User: The target is a plasmid mobilization protein from Lachnospiraceae.

Target sequence: MRPEDTSILINISSADKAKIKERMKNAGTKNMSAYIRKQAIDGYIVVLDLSDVREVLKLLGELCSNVRLYLKKADMLGTASREDMEKILEKQSELLNEMRKITNRLAEIY

Starting minibinder: SNRARDALDALQALRDAMKRAVEDGDTSGLDDRLDDFKDAVERAVEDPDVPDEVLAIIAAFGALLEKLVKALQRQQ

Backbone model:
Amino acid sequence: MRPEDTSILINISSADKAKIKERMKNAGTKNMSAYIRKQAIDGYIVVLDLSDVREVLKLLGELCSNVRLYLKKADMLGTASREDMEKILEKQSELLNEMRKITNRLAEIY
Amino acid sequence: SNRARDALDALQALRDAMKRAVEDGDTSGLDDRLDDFKDAVERAVEDPDVPDEVLAIIAAFGALLEKLVKALQRQQ
């Protein structure tokens, strides 16, 4: 492949260049071209699934509405509703499950 | 109590900012909304009139929301 070698030009910020250099130090290499090539070929690309994020945002909105209703009814009735708290805790469990799916995928890569 | 409402309002503002990041790719303001939420939770913790159950629910998401904010910013 040496006779047919090509090049790639990329623009990066000074902050990103410093981060790359720090990772190279930790890997024990000074050859930036070889490091970048290895990471691009062998690296795992993180794709944040935006449909999962949309579901988290939907559940978060519903949780907030349920908590507001709980507080409003507690003020009006002078006592807290166990049934309304159970609905809140069920929604919280759903939300935590969805958030865990996202964070587990992120932790799997890093 | 007003402090519980303030924390829910800050959480809603953070959610709205995250929605803009998802729909428009606009991550501006995410750090500020996350800080506002954390500050509102801290104020609610100090208020004895906030029911402990409500506080536990709102506060449980801080670290996870921070991870999600950083992931959205990293995608840019």

All structures and binding outcomes here are computed predictions, not measurements.

The first round is Pro51Ala/Leu68Tyr. The binder's loop residue Pro51 rests on target Leu71, and its Leu68, in helix 3, on target Val53 and Ile102. Is this likely to strengthen binding?

Reply: No, it probably weakens it greatly. The variant has no reliable modelled placement. Tyrosine may fit poorly between nonpolar side chains, or losing proline may loosen the loop.

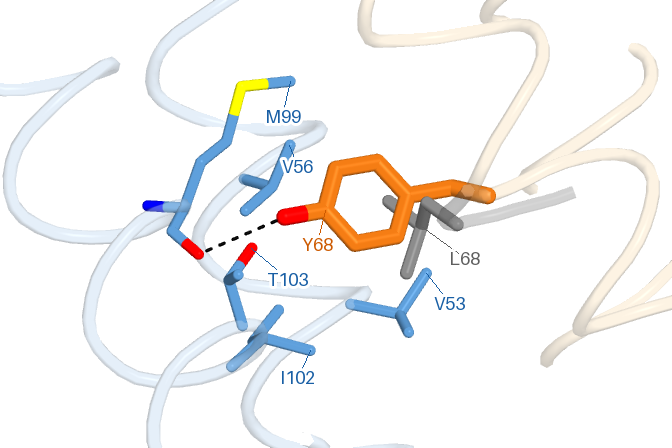
Leu68Tyr near target Val53 and Ile102, with the old side chain gray, the new one orange and target residues blue. These views use one predicted model apiece and draw its polar contacts as dashes; the discussion ignores those that don't recur across predictions.

User: Would Ala4Gly/Gln12Met/Lys19Arg/Pro51Ala change binding? Besides Pro51, these are helix 1 residues that graze the target: Ala4 at Leu71, Gln12 at Cys64 and Arg68, Lys19 at Leu57.

Reply: Yes, predicted binding is much weaker, with no dependable pose. Glycine can destabilize a helix, and Pro51Ala recurs, but neither is isolated.

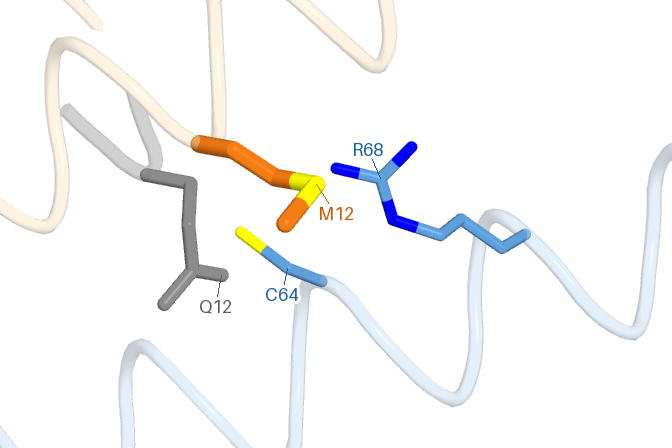
Gln12Met, overlaid on the earlier pose, near target Cys64 and Arg68.

User: Say we make Asp9Leu/Val22Trp. In helix 1, Asp9 forms a salt bridge with target Arg68, and Val22 nestles against target Leu50, Val53 and Arg54. Gain, loss or no real change?

Reply: A large predicted loss, with no convincing complex. Leucine cannot keep the salt bridge, and tryptophan may overfill valine's space.

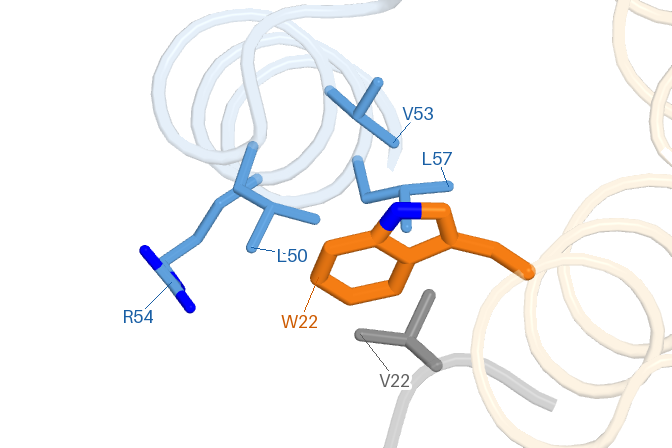
Val22Trp beside target Leu50, Val53, Arg54 and Leu57.

User: Rate Arg15Tyr/Arg74Asn for affinity. Arg15, in helix 1, lies along target Leu57, Leu60 and Gly61 and hydrogen-bonds to Leu57's backbone. Arg74, in helix 3, has no lasting contact.

Reply: Strongly negative, most likely, and the pose is uncertain. A rigid ring may sit badly so near the target's backbone, though the edits are not separated.

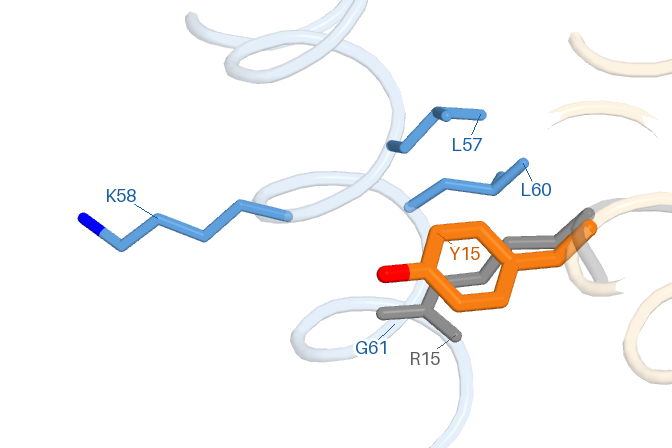
Arg15Tyr, overlaid on the earlier pose, near target Leu57, Leu60 and Gly61.

User: Does Arg5Leu/Arg15Gln hurt binding? It changes Arg15 again, along with Arg5, which only brushes target Arg68 from helix 1.

Reply: Yes, it is predicted to hurt. Without a trustworthy pose, contacts cannot explain why.

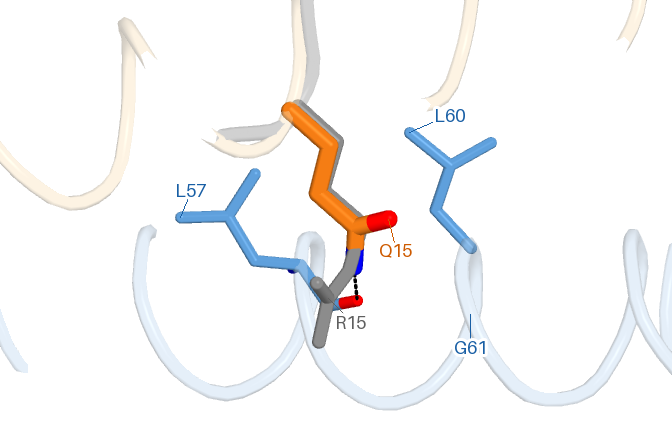
Arg15Gln beside target Leu57, Leu60 and Gly61.

User: Which way does binding move with Ala4Asn alone? Ala4 just reaches target Leu71.

Reply: Downward in the prediction, with no settled placement. Asparagine is more polar and favors helices less than alanine, which may matter beside a leucine.

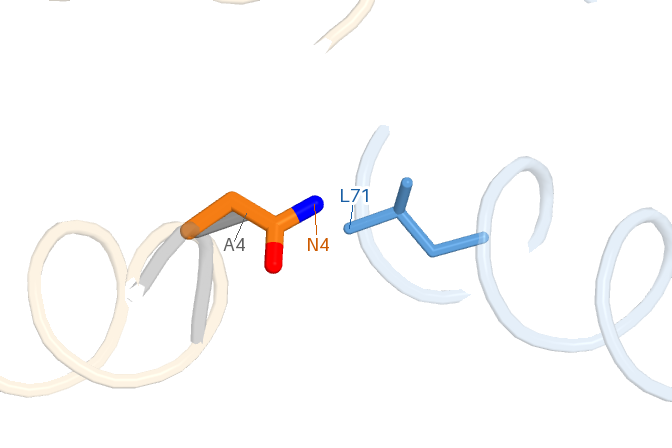
Ala4Asn beside target Leu71.

User: Is Leu65Met likely to strengthen binding? Leu65, in helix 3, leans on target Met99.

Reply: No, it probably weakens it sharply, and no clear pose emerges. Both residues are hydrophobic, so leucine's branched, less flexible shape may be what counts.

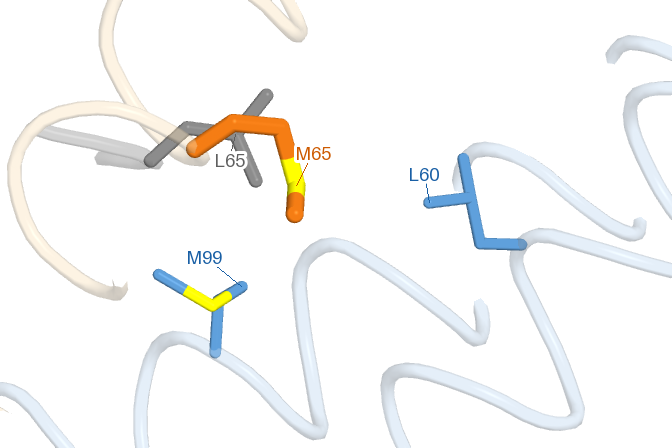
Leu65Met near target Leu60 and Met99.

User: Would Leu8Phe/Arg15Lys/Lys19Arg/Ile57Thr bind any differently? Beyond the two helix 1 sites already described, Leu8 meets target Val67 and Arg68, with a backbone hydrogen bond to the latter. Ile57, in helix 3, sits against target Leu63, Met85 and Ile88.

Reply: Yes, far more weakly by prediction, with no credible pose. Phenylalanine may crowd its site, and threonine offers less nonpolar surface. The starting sequence remains the best design so far.

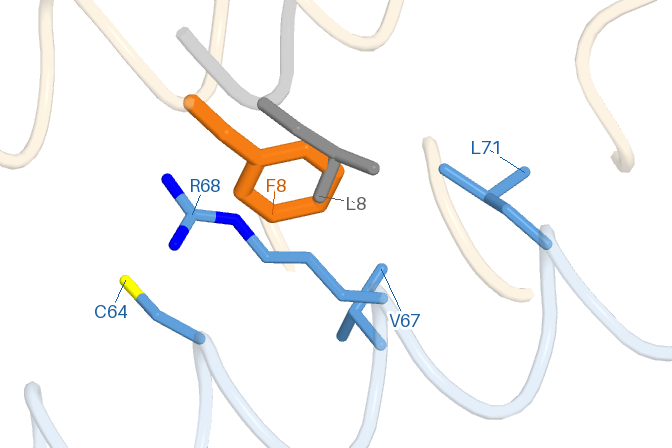
Leu8Phe near target Cys64, Val67, Arg68 and Leu71.

User: Suppose we make Glu23Asp, in helix 1, where the glutamate has no consistent target contact. Gain, loss or no real change?

Reply: A large predicted gain. Asp23 forms a salt bridge with target Arg54, perhaps because the shorter side chain holds its charge in a better spot. Binder Ile57 also picks up target Gln92, and Leu64 reaches target Thr103, while Leu68 leaves target Val53. This becomes the best design so far.

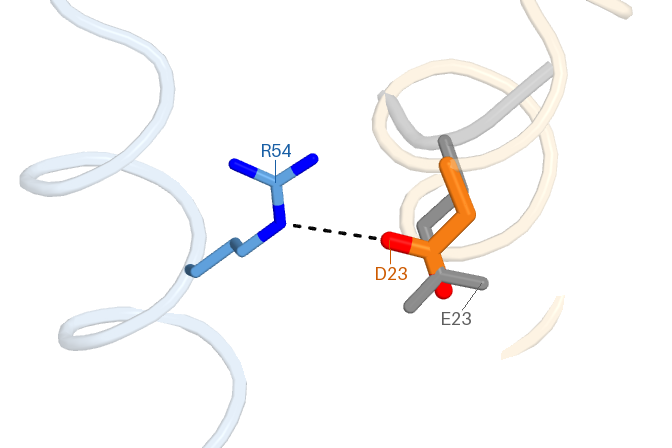
Glu23Asp beside target Arg54.

User: On that design, rate Leu11Phe/Ile57Thr. Leu11, in helix 1, touches target Leu60 and Cys64. Ile57 now contacts target Leu63, Met85, Ile88, Leu89 and Gln92.

Reply: Negative, most likely. Phe11 keeps only Cys64. Thr57 touches Leu63 and hydrogen-bonds to Gln92 but gives up the rest. The lost hydrophobic contact plausibly outweighs the additions, including a salt bridge from binder Arg5 to target Asp75.

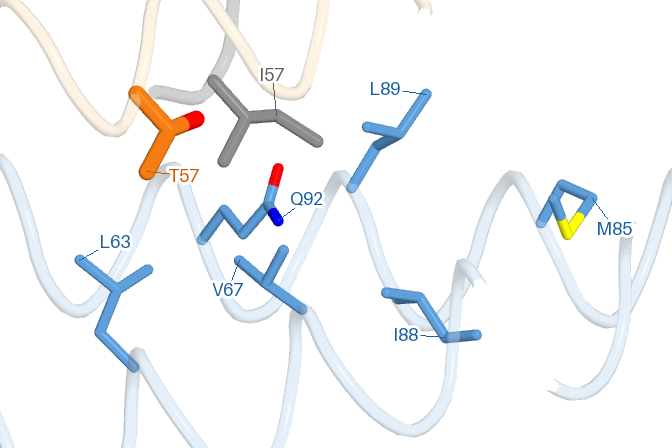
Ile57Thr near target Leu63, Met85, Ile88, Leu89 and Gln92.

User: Does Arg15Ala/Ile57Phe hurt binding? It replaces the arginine lying along target Leu57 and the isoleucine in that same hydrophobic patch.

Reply: No, it is predicted to help. Ala15 loses the hydrogen bond and only skims target Leu57 and Leu60. Phe57 leaves Met85 but adds target Cys64 and Val67. The ring may fill the patch better, or alanine may relieve crowding. Both edits are carried forward.

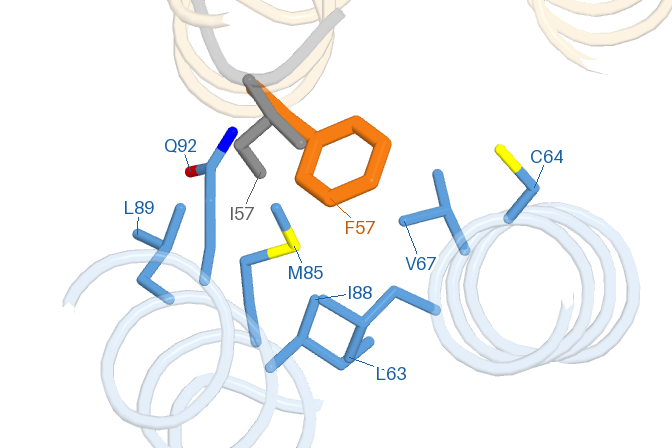
Ile57Phe among target Leu63, Cys64, Val67, Ile88, Leu89 and Gln92.

User: Which way does binding go with Leu8Gln/Leu11His/Ala15Gln/Phe57Leu? Along with the two residues just introduced, this changes Leu8, on target Cys64, Val67 and Arg68, and Leu11, on target Leu60 and Cys64.

Reply: Steeply downward, as modelled, with no reliable pose. Making helix 1's nonpolar face so polar is a plausible cause.

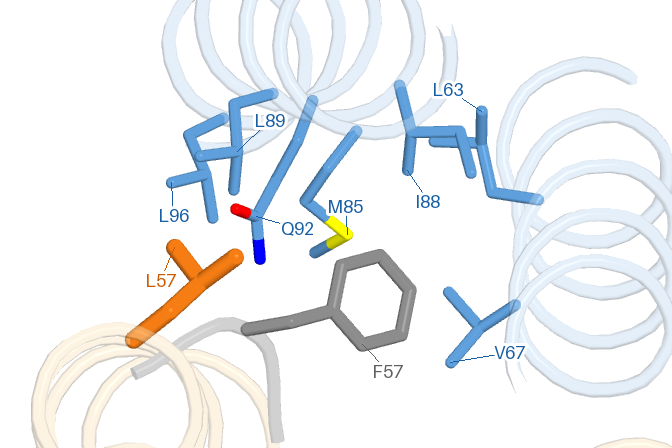
Phe57Leu, overlaid on the earlier pose, near target Leu63, Val67 and Ile88.

User: Is Ala15Asn/Met18Leu/Asp23Arg/Leu65His likely to strengthen binding? Ala15 skims and Met18 presses against target Leu57, Asp23 pairs with target Arg54, and Leu65 meets target Met99.

Reply: No, it probably weakens it greatly, leaving the placement unresolved. Arginine puts a positive charge near Arg54, and asparagine and histidine bring polarity to nonpolar surface. Any could contribute.

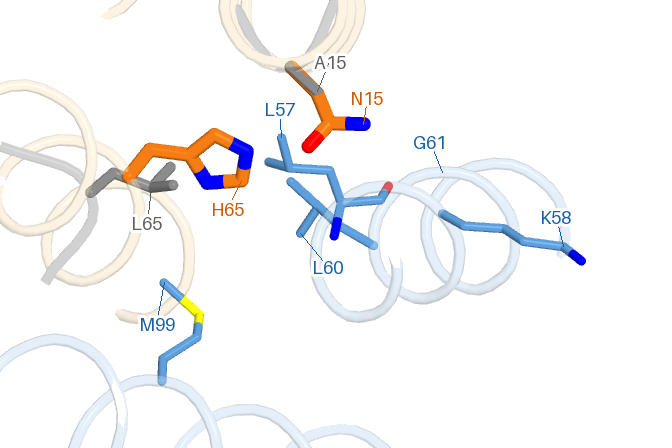
Ala15Asn and Leu65His, overlaid on the earlier pose, near target Leu57, Leu60 and Met99.

User: Would Phe57Ala/Lys67Arg change binding? Phe57 spans the patch around target Leu63 and Ile88, while Lys67, also in helix 3, grazes target Thr103.

Reply: Yes, expected binding is much weaker, and no firm pose appears. Alanine probably leaves the patch unfilled, although the arginine's effect is unknown.

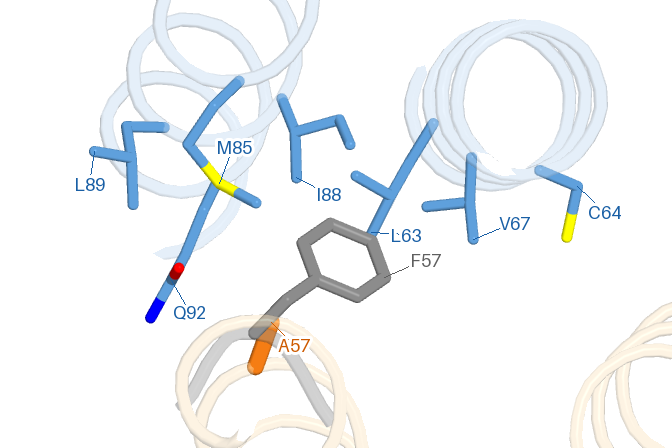
Phe57Ala near target Leu63, Val67, Ile88 and Leu89.

User: Say we make Arg5Tyr/Pro51Asp/Phe57Ile/Phe61Asn. Arg5 now pairs with target Asp75, Pro51 rests on target Leu71, and Phe57 occupies its patch. Phe61, in helix 3, contacts target Leu60, Gln92, Leu95, Leu96 and Met99. Gain, loss or no real change?

Reply: A predicted gain. Tyr5 lies against target Leu71 and Lys72 and hydrogen-bonds to their backbone and to Asp75. Asp51 hydrogen-bonds to target Tyr70. Ile57 touches Met85 and Ile88, while Asn61 meets Leu60 and Leu63 and hydrogen-bonds to Gln92. The new bonds may offset the loss of two phenylalanines, but no edit can be credited alone. All four enter the best design so far.

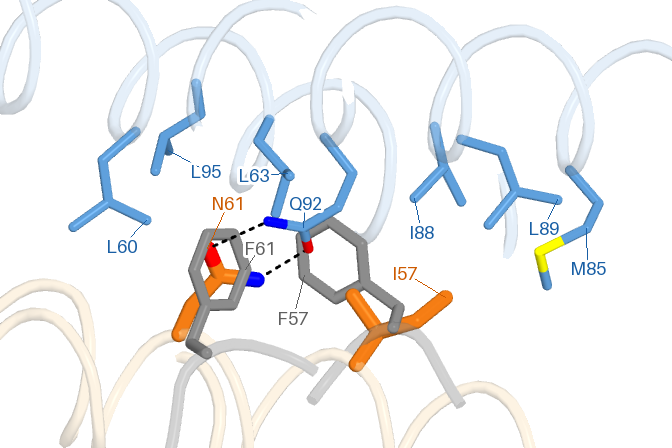
Phe57Ile and Phe61Asn near target Leu60, Leu63, Met85, Ile88 and Gln92.

User: Rate Leu11Phe/Ile57Leu/Leu68Phe/Ala71Gly. Leu11 touches target Cys64, and Ile57 target Met85 and Ile88. In helix 3, Leu68 meets target Met99 and Ile102, and Ala71 target Leu48.

Reply: Negative, most likely. Phe11 adds Leu60, Phe68 adds target Leu48, Val53 and Val56, and Leu57 trades Met85 for Gln92. Gly71 nearly loses Leu48, and the binder's Ala4 and Asp51 lose their contacts. The rings may shift the binder, or glycine may loosen the helix.

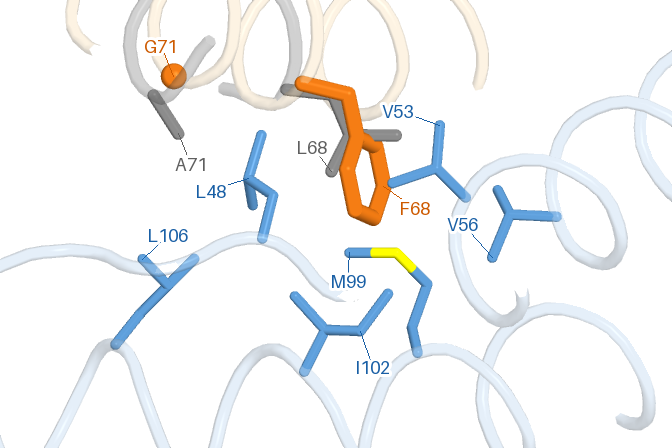
Leu68Phe and Ala71Gly near target Leu48, Val53, Val56, Met99 and Ile102.

User: Does Gln12Glu/Val69Ser hurt binding? Gln12 brushes target Gly61 and Cys64, and Val69, in helix 3, makes no regular contact.

Reply: No, predicted binding is essentially unchanged. Glu12 touches Cys64 and forms a salt bridge with target Arg68, Ser69 stays clear, and binder Val22 loses target Leu50. The bridge may add little because binder Asp9 already pairs with Arg68. Neither edit is kept.

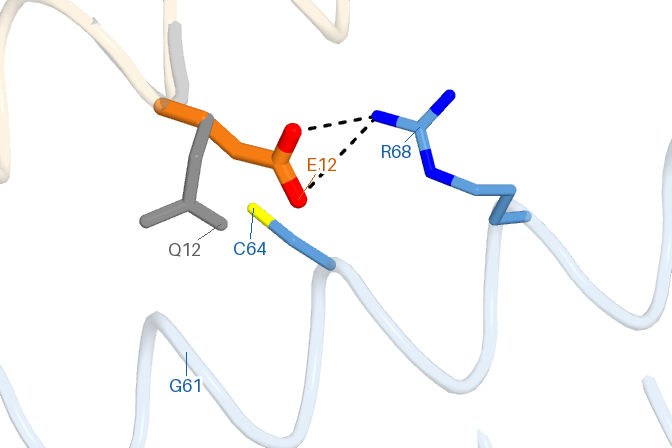
Gln12Glu near target Gly61, Cys64 and Arg68.

User: Which way does binding move with Asp23Arg/Ile57Leu? Asp23 pairs with target Arg54, and Ile57 touches target Met85 and Ile88.

Reply: Downward, by prediction. Arg23 has no stable contact, and the new leucine keeps only Ile88. Binder Asp51 again loses target Tyr70. The broken salt bridge is a likely cause, though Ile57Leu may share the blame.

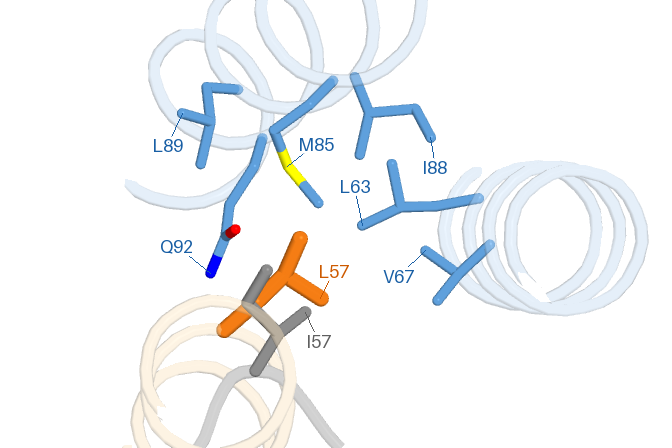
Ile57Leu near target Met85 and Ile88.

User: Which design is best overall, and what does this target want?

Reply: The best carries Arg5Tyr/Arg15Ala/Glu23Asp/Pro51Asp/Phe61Asn, with position 57 back to isoleucine. It has a confidently modelled interface and is predicted to bind far better than the start.

Final sequence: SNRAYDALDALQALADAMKRAVDDGDTSGLDDRLDDFKDAVERAVEDPDVDDEVLAIIAANGALLEKLVKALQRQQ

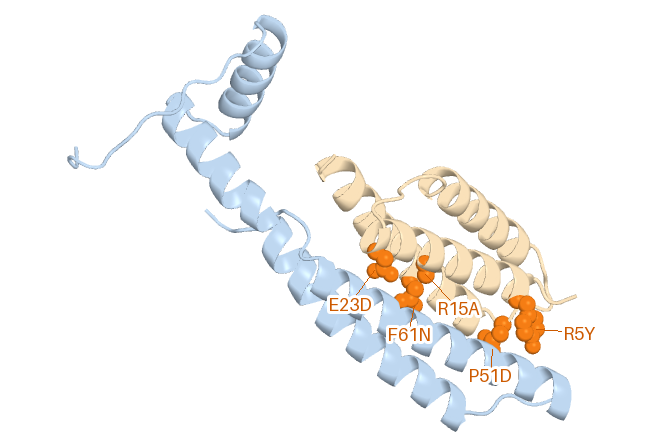
The final complex, with the target pale blue, the binder pale orange and side chains that differ from the start as orange spheres.

The predictions favor two binder helices laying nonpolar side chains along the target. In helix 1, Leu8, Leu11, Met18 and Val22 cover target residues from Leu50 to Arg68. In helix 3, Val54 meets target Tyr70 and Leu71, isoleucine or phenylalanine at 57 meets target Ile88, and Leu64, Leu65 and Leu68 cover target Leu60, Leu96, Met99 and Ile102. Binder Ala71 and Leu72 rest on target Leu48.

They also favor well-placed polar partners. The clearest is binder Asp23 for target Arg54, with Asp9 serving target Arg68. Binder Tyr5, Asp51 and Asn61 hydrogen-bond to target Asp75, Tyr70 and Gln92 respectively, but are supported only as a group. Alanine is tolerated at binder position 15.

On the binder, the predictions argue against Asn4 and Met65, each tried alone. With less certainty, since they came in combinations, they disfavor arginine at 23, alanine, threonine or leucine at 57, and aromatic rings at 8, 11, 15, 22 and 68.